The target is a peptidylprolyl isomerase from Sciaridae.

Target sequence: MKTVASICIVLAALSSIVNSQKLQITVEENIEDCQYRAQKGDTLYTYYTGTFENGEVFDSNVGKRPYTFRLGARQVIRGMEQGTLGMCEGEKRELIIPSELAYGENGAGDIIPPNTTLIFQVELVKIMRNDEL

Starting binder sequence: DEEEQLEELFDNMPFPFPNEDEKRRVIREVRERLREMRAEVRRAASPAEVRRLRRELFRFLRSLGVPLLVMAFLVELVEEEPEEEQ

A model of the two together, with the target as the first chain:
């Protein structure tokens, strides 16, 4: 007969063992008194610049219109979803995304090599939530 | 609905299309390419052939200006079995 306490201990231990969360998040522009934070289901308007570890830019929308995606809808790589969760409007973050949360062993065509860590500078400019439309 | 997902993705691009006719044409081309790619993936004899097909899809999407951070999602659409309903 298993108990709730035993199940909770096992689940906690499994959470501690999972090392795939190697995403590193640095808040570079913080917002005090944030009232809305990005949550699953929100539509996020973002500016981003993606670089390799050597600083070479592989993708950016800076100087163009914001890129828009629905958080939790798997419209972007997993590291971007995890890294933008909880952002306030106006917040800027640096995301160091391990390959497991990006393009993994396959990479992306001729552009992203296999097993490549990606660095994103991300600015959240707007949150669109269903209740506000 | 795949058509609605593609419409949303292309409406969210960081740059405008020249006009609505060009947007519709691009969406139609992407839909056709995804359908063809699904059939090819289902018939692929090896993992190496699937990887080759993925590279071709990435090249095609990149030629249309699709952001890299979105392309993994589109590749998954090709490799997932369709749900029986939406």
């Amino acid at each position: 007969m298993k108990t709730v306490a035993s199940i909770c201990i096992v689940l906690a231990a499994l959470s501690s063992i999972v090392n795939s969360q190697k995403l590193q998040i640095t808040v570079e522009e913080n917002i005090e008194d944030c009232q809305y934070r990005a949550q699953k289901g929100d539509t996020l308007y973002t500016y981003y610049t993606g670089t390799f570890e050597n600083g070479e830019v592989f993708d950016s929308n800076v100087g163009k219109r914001p890129y828009t995606f629905r958080l939790g809808a798997r419209q972007v790589i997993r590291g971007m979803e995890q890294g933008t969760l909880g952002m306030c409007e106006g917040e800027k973050r640096e995301l160091i995304i391990p390959s497991e949360l990006a393009y993994g062993e396959n990479g992306a065509g001729d552009i992203i090599p296999p097993n490549t860590t990606l660095i994103f500078q991300v600015e959240l400019v707007k949150i669109m939530r269903n209740d506000e439309l | 609905d795949e058509e609605e997902q593609l419409e949303e993705l292309f409406d969210n691009m960081p740059f405008p299309f020249p006009n609505e006719d060009e947007k519709r044409r691009v969406i139609r081309e992407v839909r056709e390419r995804l359908r063809e790619m699904r059939a090819e993936v289902r018939r692929a004899a090896s993992p190496a052939e699937v990887r080759r097909l993925r590279r071709e899809l990435f090249r095609f999407l990149r030629s249309l200006g699709v952001p890299l951070l979105v392309m993994a999602f589109l590749v998954e659409l090709v490799e997932e079995e369709p749900e029986e309903e939406q």

Every structure and outcome described here was a computed prediction, not a laboratory measurement.

## Design 1: L68R

The predicted result of L68R was a setback. Binder Leu68, in helix 4, had rested against target Phe58, Asp59 and Ile111, with its backbone hydrogen-bonded to Asp59 and Tyr103. The arginine variant could not be placed reliably. Despite the nearby aspartate, a long, charged side chain probably suited this largely nonpolar site poorly.

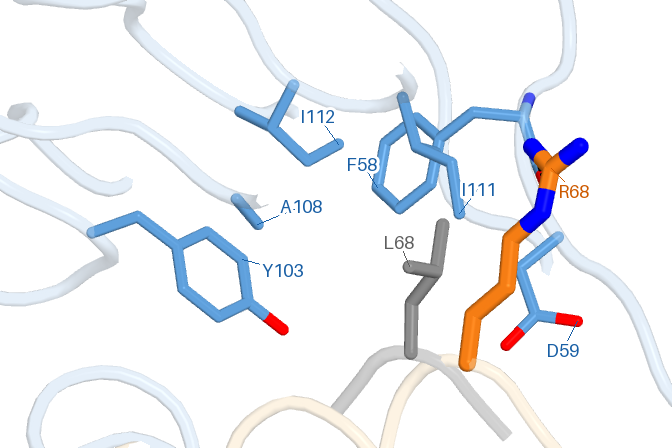
L68R near target Phe58, Asp59, Tyr103 and Ile111, with the old side chain gray, the new one orange and target residues blue. Throughout, dashed lines are the polar contacts of just the one model drawn; only those that persist from model to model count as bonds in the text.

## Design 2: L69Y

The binder with L69Y was predicted to underperform the running best, still the starting sequence. Binder Leu69 had occupied a pocket lined by target Tyr48, Tyr67, Val76 and Phe120, sharing a backbone hydrogen bond with Ile77. Tyrosine gave no dependable pose, perhaps because its rigid ring and hydroxyl were hard to accommodate.

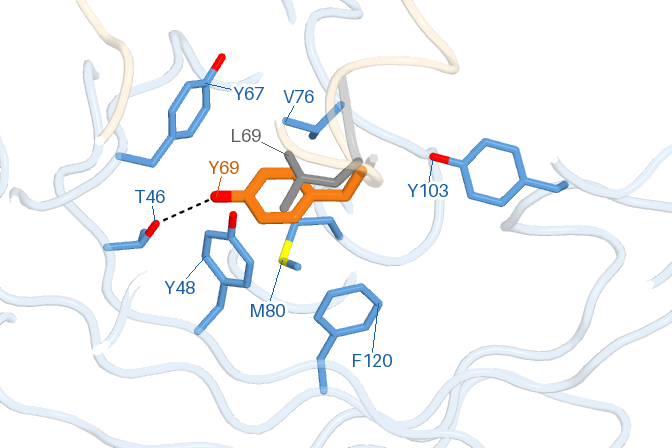
L69Y among target Tyr48, Tyr67, Val76 and Phe120.

## Design 3: E8K and L69F

With E8K and L69F assessed together, the modelled binder fell short of the running best. Its placement was uncertain. Lysine put a positive charge where Glu8, in helix 1, had formed a salt bridge with target Arg70, while phenylalanine again introduced a ring at binder position 69. Either could have been responsible.

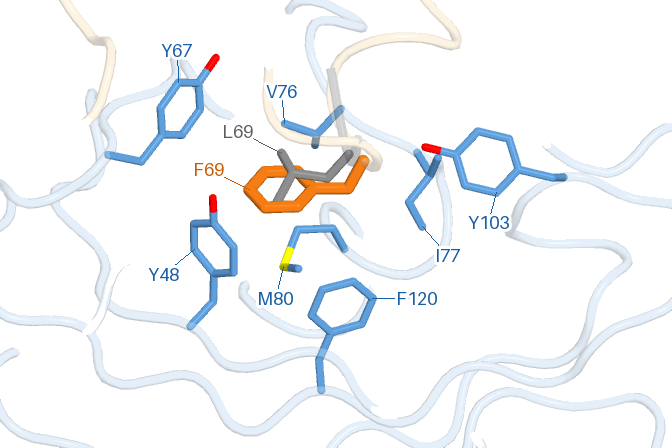
L69F among target Tyr48, Tyr67, Val76 and Phe120.

## Design 4: M71I and E76Q

Predicted engagement of the target by the M71I/E76Q variant waned. In helix 4, binder Met71 had only grazed target Tyr103, whereas Glu76 had formed a salt bridge with target Arg74. Removing that charge was a plausible cost, but the paired substitutions and an unreliable pose left the cause open.

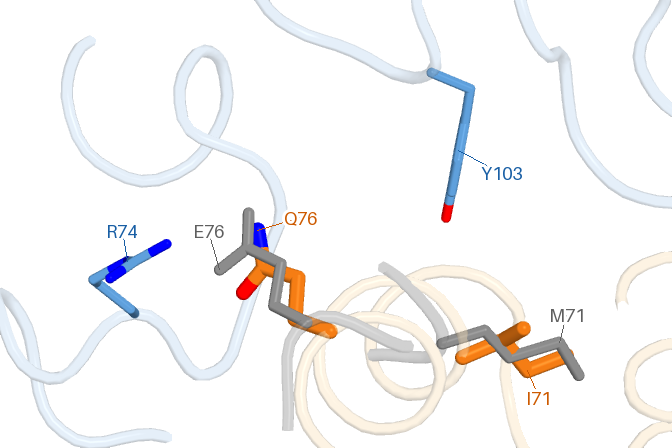
M71I and E76Q with target Arg74 and Tyr103.

## Design 5: F58L

The model indicated that F58L weakened the interface. Binder Phe58, in helix 3, had lain against target Tyr103 and Ala108. No convincing pose emerged with leucine, suggesting that this surface needed the broad, flat ring as well as its hydrophobicity.

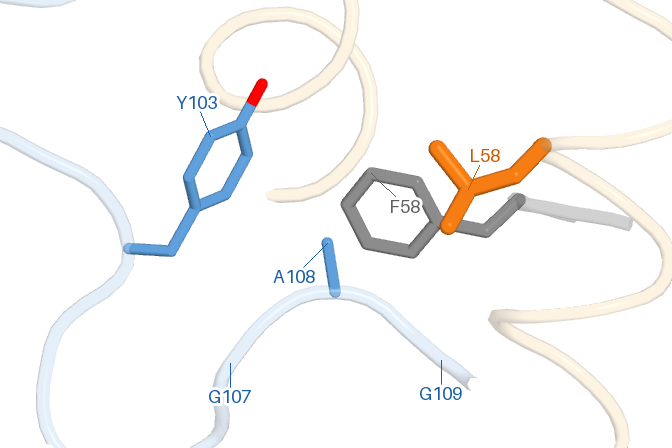
F58L beside target Tyr103 and Ala108.

## Design 6: L68V and V70A

Together, L68V and V70A amounted to a predicted improvement. Binder Val68 kept leucine's contacts and added target Ile112. Binder Val70 had packed against target Tyr67, which Ala70 only brushed, along with Gln75, Val76 and Tyr103. Binder Met71 also gained a backbone hydrogen bond to target Tyr103 and contact with Ile111.

Smaller side chains may have let helix 4 settle more closely, though neither substitution was tested alone. Both entered the running best.

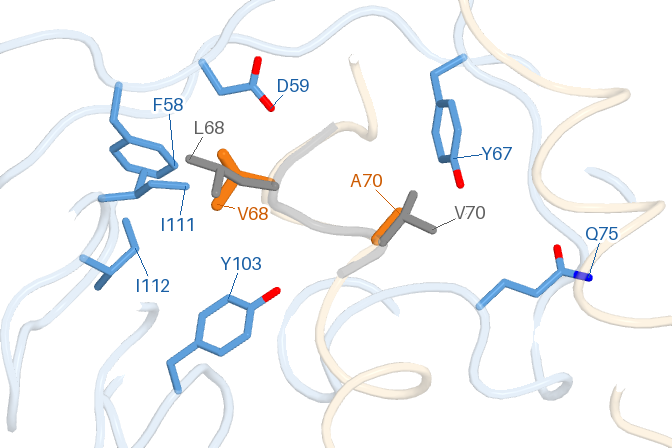
L68V and V70A with target Phe58, Asp59, Tyr67, Ile111 and Ile112.

## Design 7: A72S

The binder with A72S was expected to outbind the running best. Like alanine before it, Ser72 in helix 4 packed against target Tyr103 and hydrogen-bonded to it through the backbone. Serine added a hydroxyl with little bulk, but the unchanged contacts did not explain the gain. A72S was carried forward.

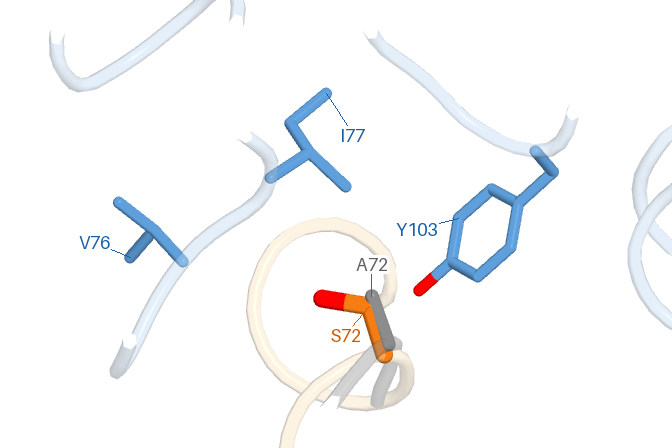
A72S near target Val76, Ile77 and Tyr103.

## Design 8: E8N

On assessment of E8N, the modelled binder performed about like the running best. Binder Glu8 had paired with target Arg70 and hydrogen-bonded to Gln75; asparagine merely skimmed Gln75. The backbone hydrogen bond between binder Asn12 and target Thr68 also disappeared. The salt bridge thus seemed dispensable, although Glu8 stayed in the running best.

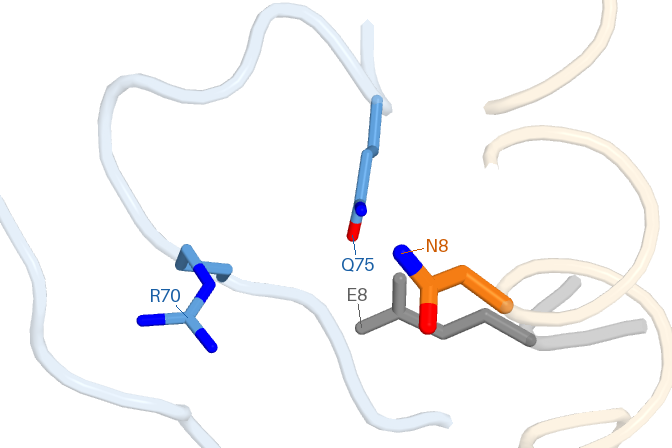
E8N beside target Arg70 and Gln75.

## Design 9: F73Y

Predicted engagement by the F73Y variant persisted essentially unchanged. Binder Phe73, in helix 4, had leaned on target Gln75, while tyrosine made only glancing contact with Arg74. The added hydroxyl apparently found no useful partner, and Phe73 was retained.

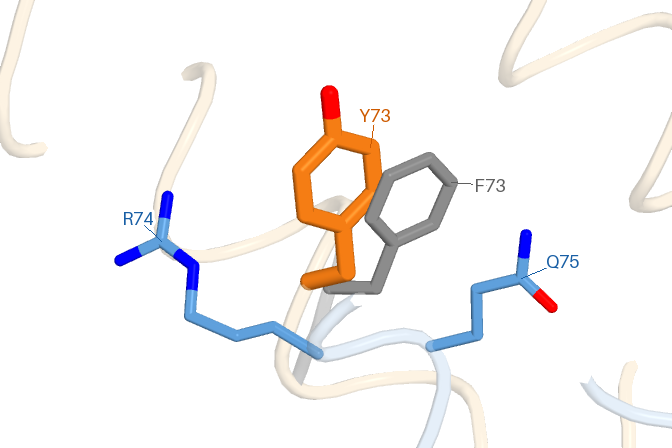
F73Y beside target Arg74 and Gln75.

## Design 10: P14V and F58W

According to the model, P14V with F58W greatly weakened the interface. The binder's loop residue Pro14 had touched target Asn61, Lys64 and Tyr67 and shared a backbone hydrogen bond with Arg65; valine kept only Tyr67. Binder Trp58 retained target Ala108 and Gly109 but lost Tyr103.

Binder Arg54 and Arg62 also lost hydrogen bonds to the target backbone, while binder Asn12 gained bonds to target Thr68 and Gln75. A looser loop, an oversized ring or both may have shifted the binder.

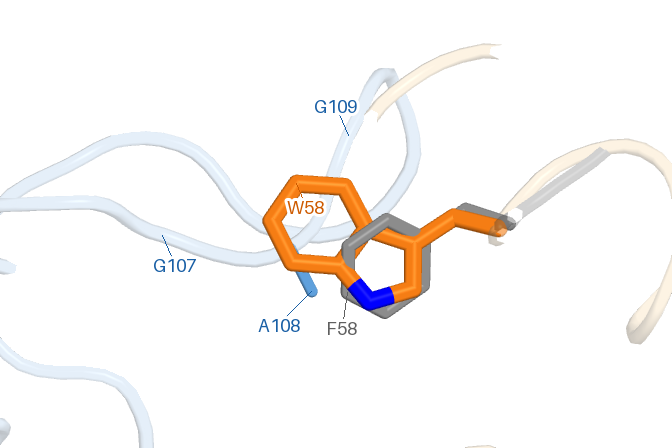
F58W near target Gly107, Ala108 and Gly109, with the old binder laid onto the new pose.

## Design 11: R55Y and E76V

The prediction for R55Y with E76V was a setback. In helix 3, binder Tyr55 kept arginine's contact with target Gly109 and added Asp110. Binder Val76, however, lost the salt bridge to target Arg74 and found no lasting partner. Both designs that removed Glu76 fared worse, hinting that its charge mattered, but each carried another substitution.

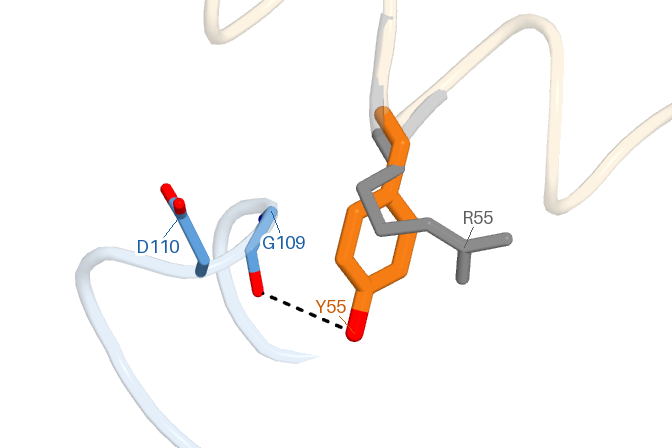
R55Y beside target Gly109 and Asp110.

## Design 12: V68F and L69I

The binder with V68F and L69I was predicted to fall far below the running best. Binder Phe68 kept valine's contacts and added target Ala108, Ile69 kept leucine's, and Ser72 reached target Ile77. Yet binder Asn12, Pro14 and Arg62 lost hydrogen bonds to the backbones of target Thr68, Arg65 and Phe58, respectively. Extra bulk or altered branching may have preserved local packing at the expense of the wider fit.

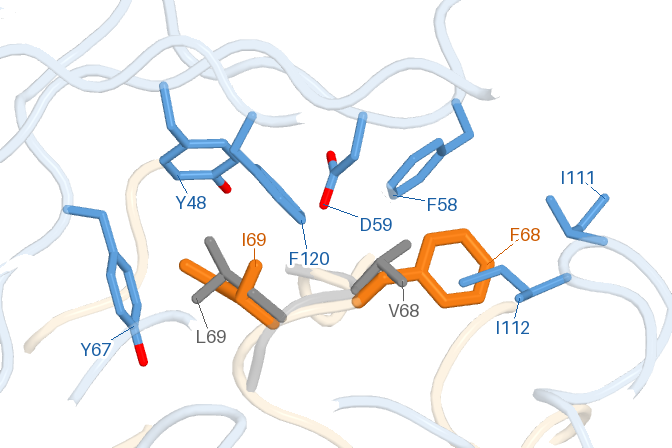
V68F and L69I among target Tyr48, Phe58, Tyr67, Ile111 and Phe120.

## Design 13: P67A

When P67A was assessed, the modelled binder underperformed the running best. In the loop before helix 4, Ala67 still touched target Tyr67, as proline had. Binder Met13 gained contact with that tyrosine, but Pro14 lost it, along with its backbone hydrogen bond to target Arg65. Proline's rigidity may have helped keep the neighboring loops aligned.

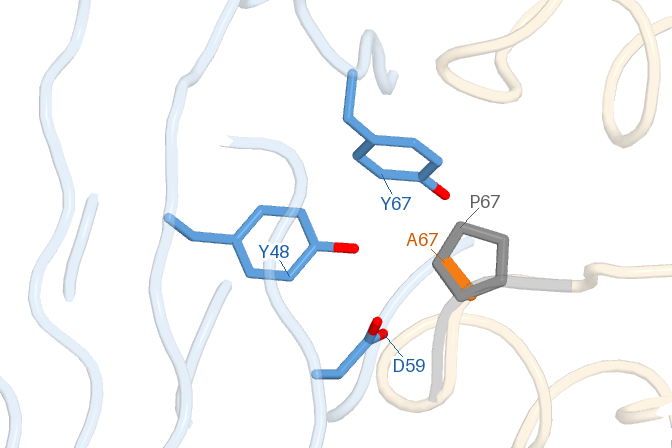
P67A near target Tyr48, Asp59 and Tyr67.

## Design 14: R54L and V68H

Computed engagement by the R54L/V68H variant waned sharply. No trustworthy pose remained. Binder Arg54, in helix 3, had touched target Asn106 and hydrogen-bonded to the backbone of Gly107, a bond leucine's side chain could not make. Histidine brought a polar ring to valine's site beside target Phe58, Ile111 and Ile112. Either change could have hurt.

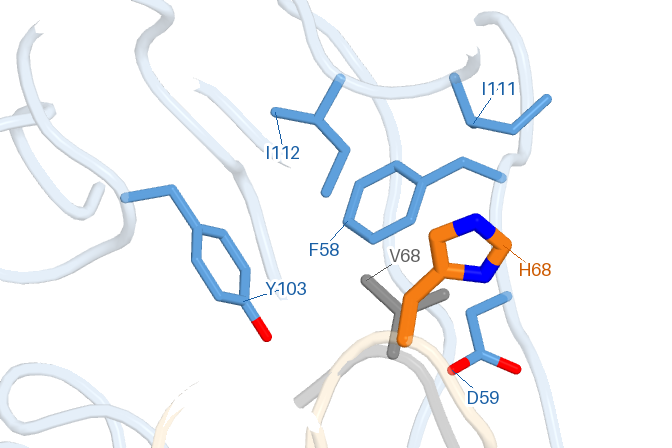
V68H among target Phe58, Asp59, Ile111 and Ile112.

## Design 15: N12K and L69I

The model suggested that N12K with L69I weakened the interface. In helix 1, Lys12 still touched target Thr68 but lost asparagine's backbone hydrogen bond and brought positive charge close to target Arg70. Binder Pro14 lost its contact with target Asn61 and its bond to Arg65. Binder Ile69 added packing against target Ile77 and Met80, so repulsion was a plausible cause, though both designs containing Ile69 had fared worse.

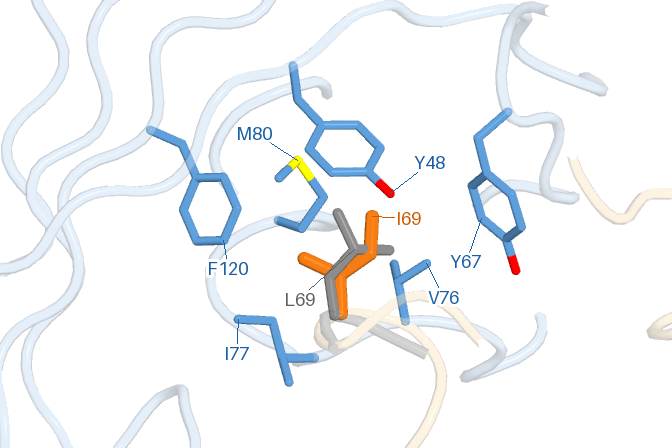
L69I among target Tyr48, Tyr67, Val76, Ile77, Met80 and Phe120.

## Design 16: L9F and L69M

The predicted outcome of L9F with L69M was an improvement. In helix 1, Leu9 had grazed target Tyr67, and Phe9 only brushed Tyr67 and Gln75. Binder Met69 preserved leucine's contacts and added packing against target Ile77 and Met80, while Met71 lost its backbone hydrogen bond to target Tyr103.

Isoleucine had reached the same residues in design 15, so any benefit from methionine may have come from its flexible, unbranched shape. A contribution from Phe9 could not be excluded. Both substitutions were kept.

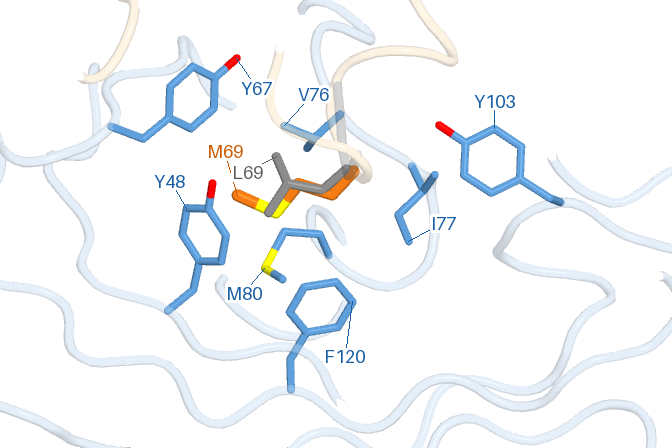
L69M among target Tyr48, Tyr67, Val76, Ile77, Met80 and Phe120.

## What the predictions favored

The best design overall combined L9F, L68V, L69M, V70A and A72S. It was predicted to bind far better than the starting sequence, with a confidently modelled interface.

Final binder sequence: DEEEQLEEFFDNMPFPFPNEDEKRRVIREVRERLREMRAEVRRAASPAEVRRLRRELFRFLRSLGVPVMAMSFLVELVEEEPEEEQ

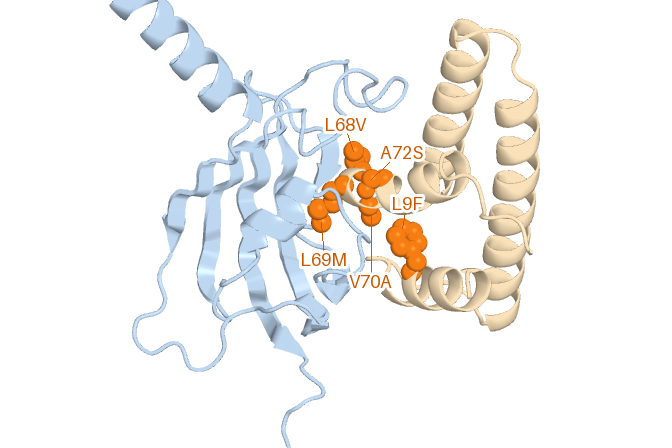
The final complex, with the target pale blue, the binder pale orange and side chains differing from the start as orange spheres.

The predictions favored an interface centered on binder helix 4. They preferred compact, nonpolar Val68 against target Phe58, Ile111 and Ile112, and flexible, hydrophobic Met69 in the pocket formed by target Tyr48, Tyr67, Val76, Ile77, Met80 and Phe120. Small side chains suited binder positions 70 and 72. Several of these preferences rested on paired substitutions.

Around this core, the models favored keeping binder Phe58 against target Tyr103 and binder Pro67 against target Tyr67. Less directly, they supported binder Pro14, Arg54 for hydrogen bonding to the target backbone, and an acidic residue at position 76 opposite target Arg74. Binder positions 8 and 73 tolerated the conservative changes tried.

The features to avoid, judging by designs predicted to bind less well, were rings or arginine at binder position 68, rings or isoleucine at 69, leucine or tryptophan at 58, and lysine near target Arg70.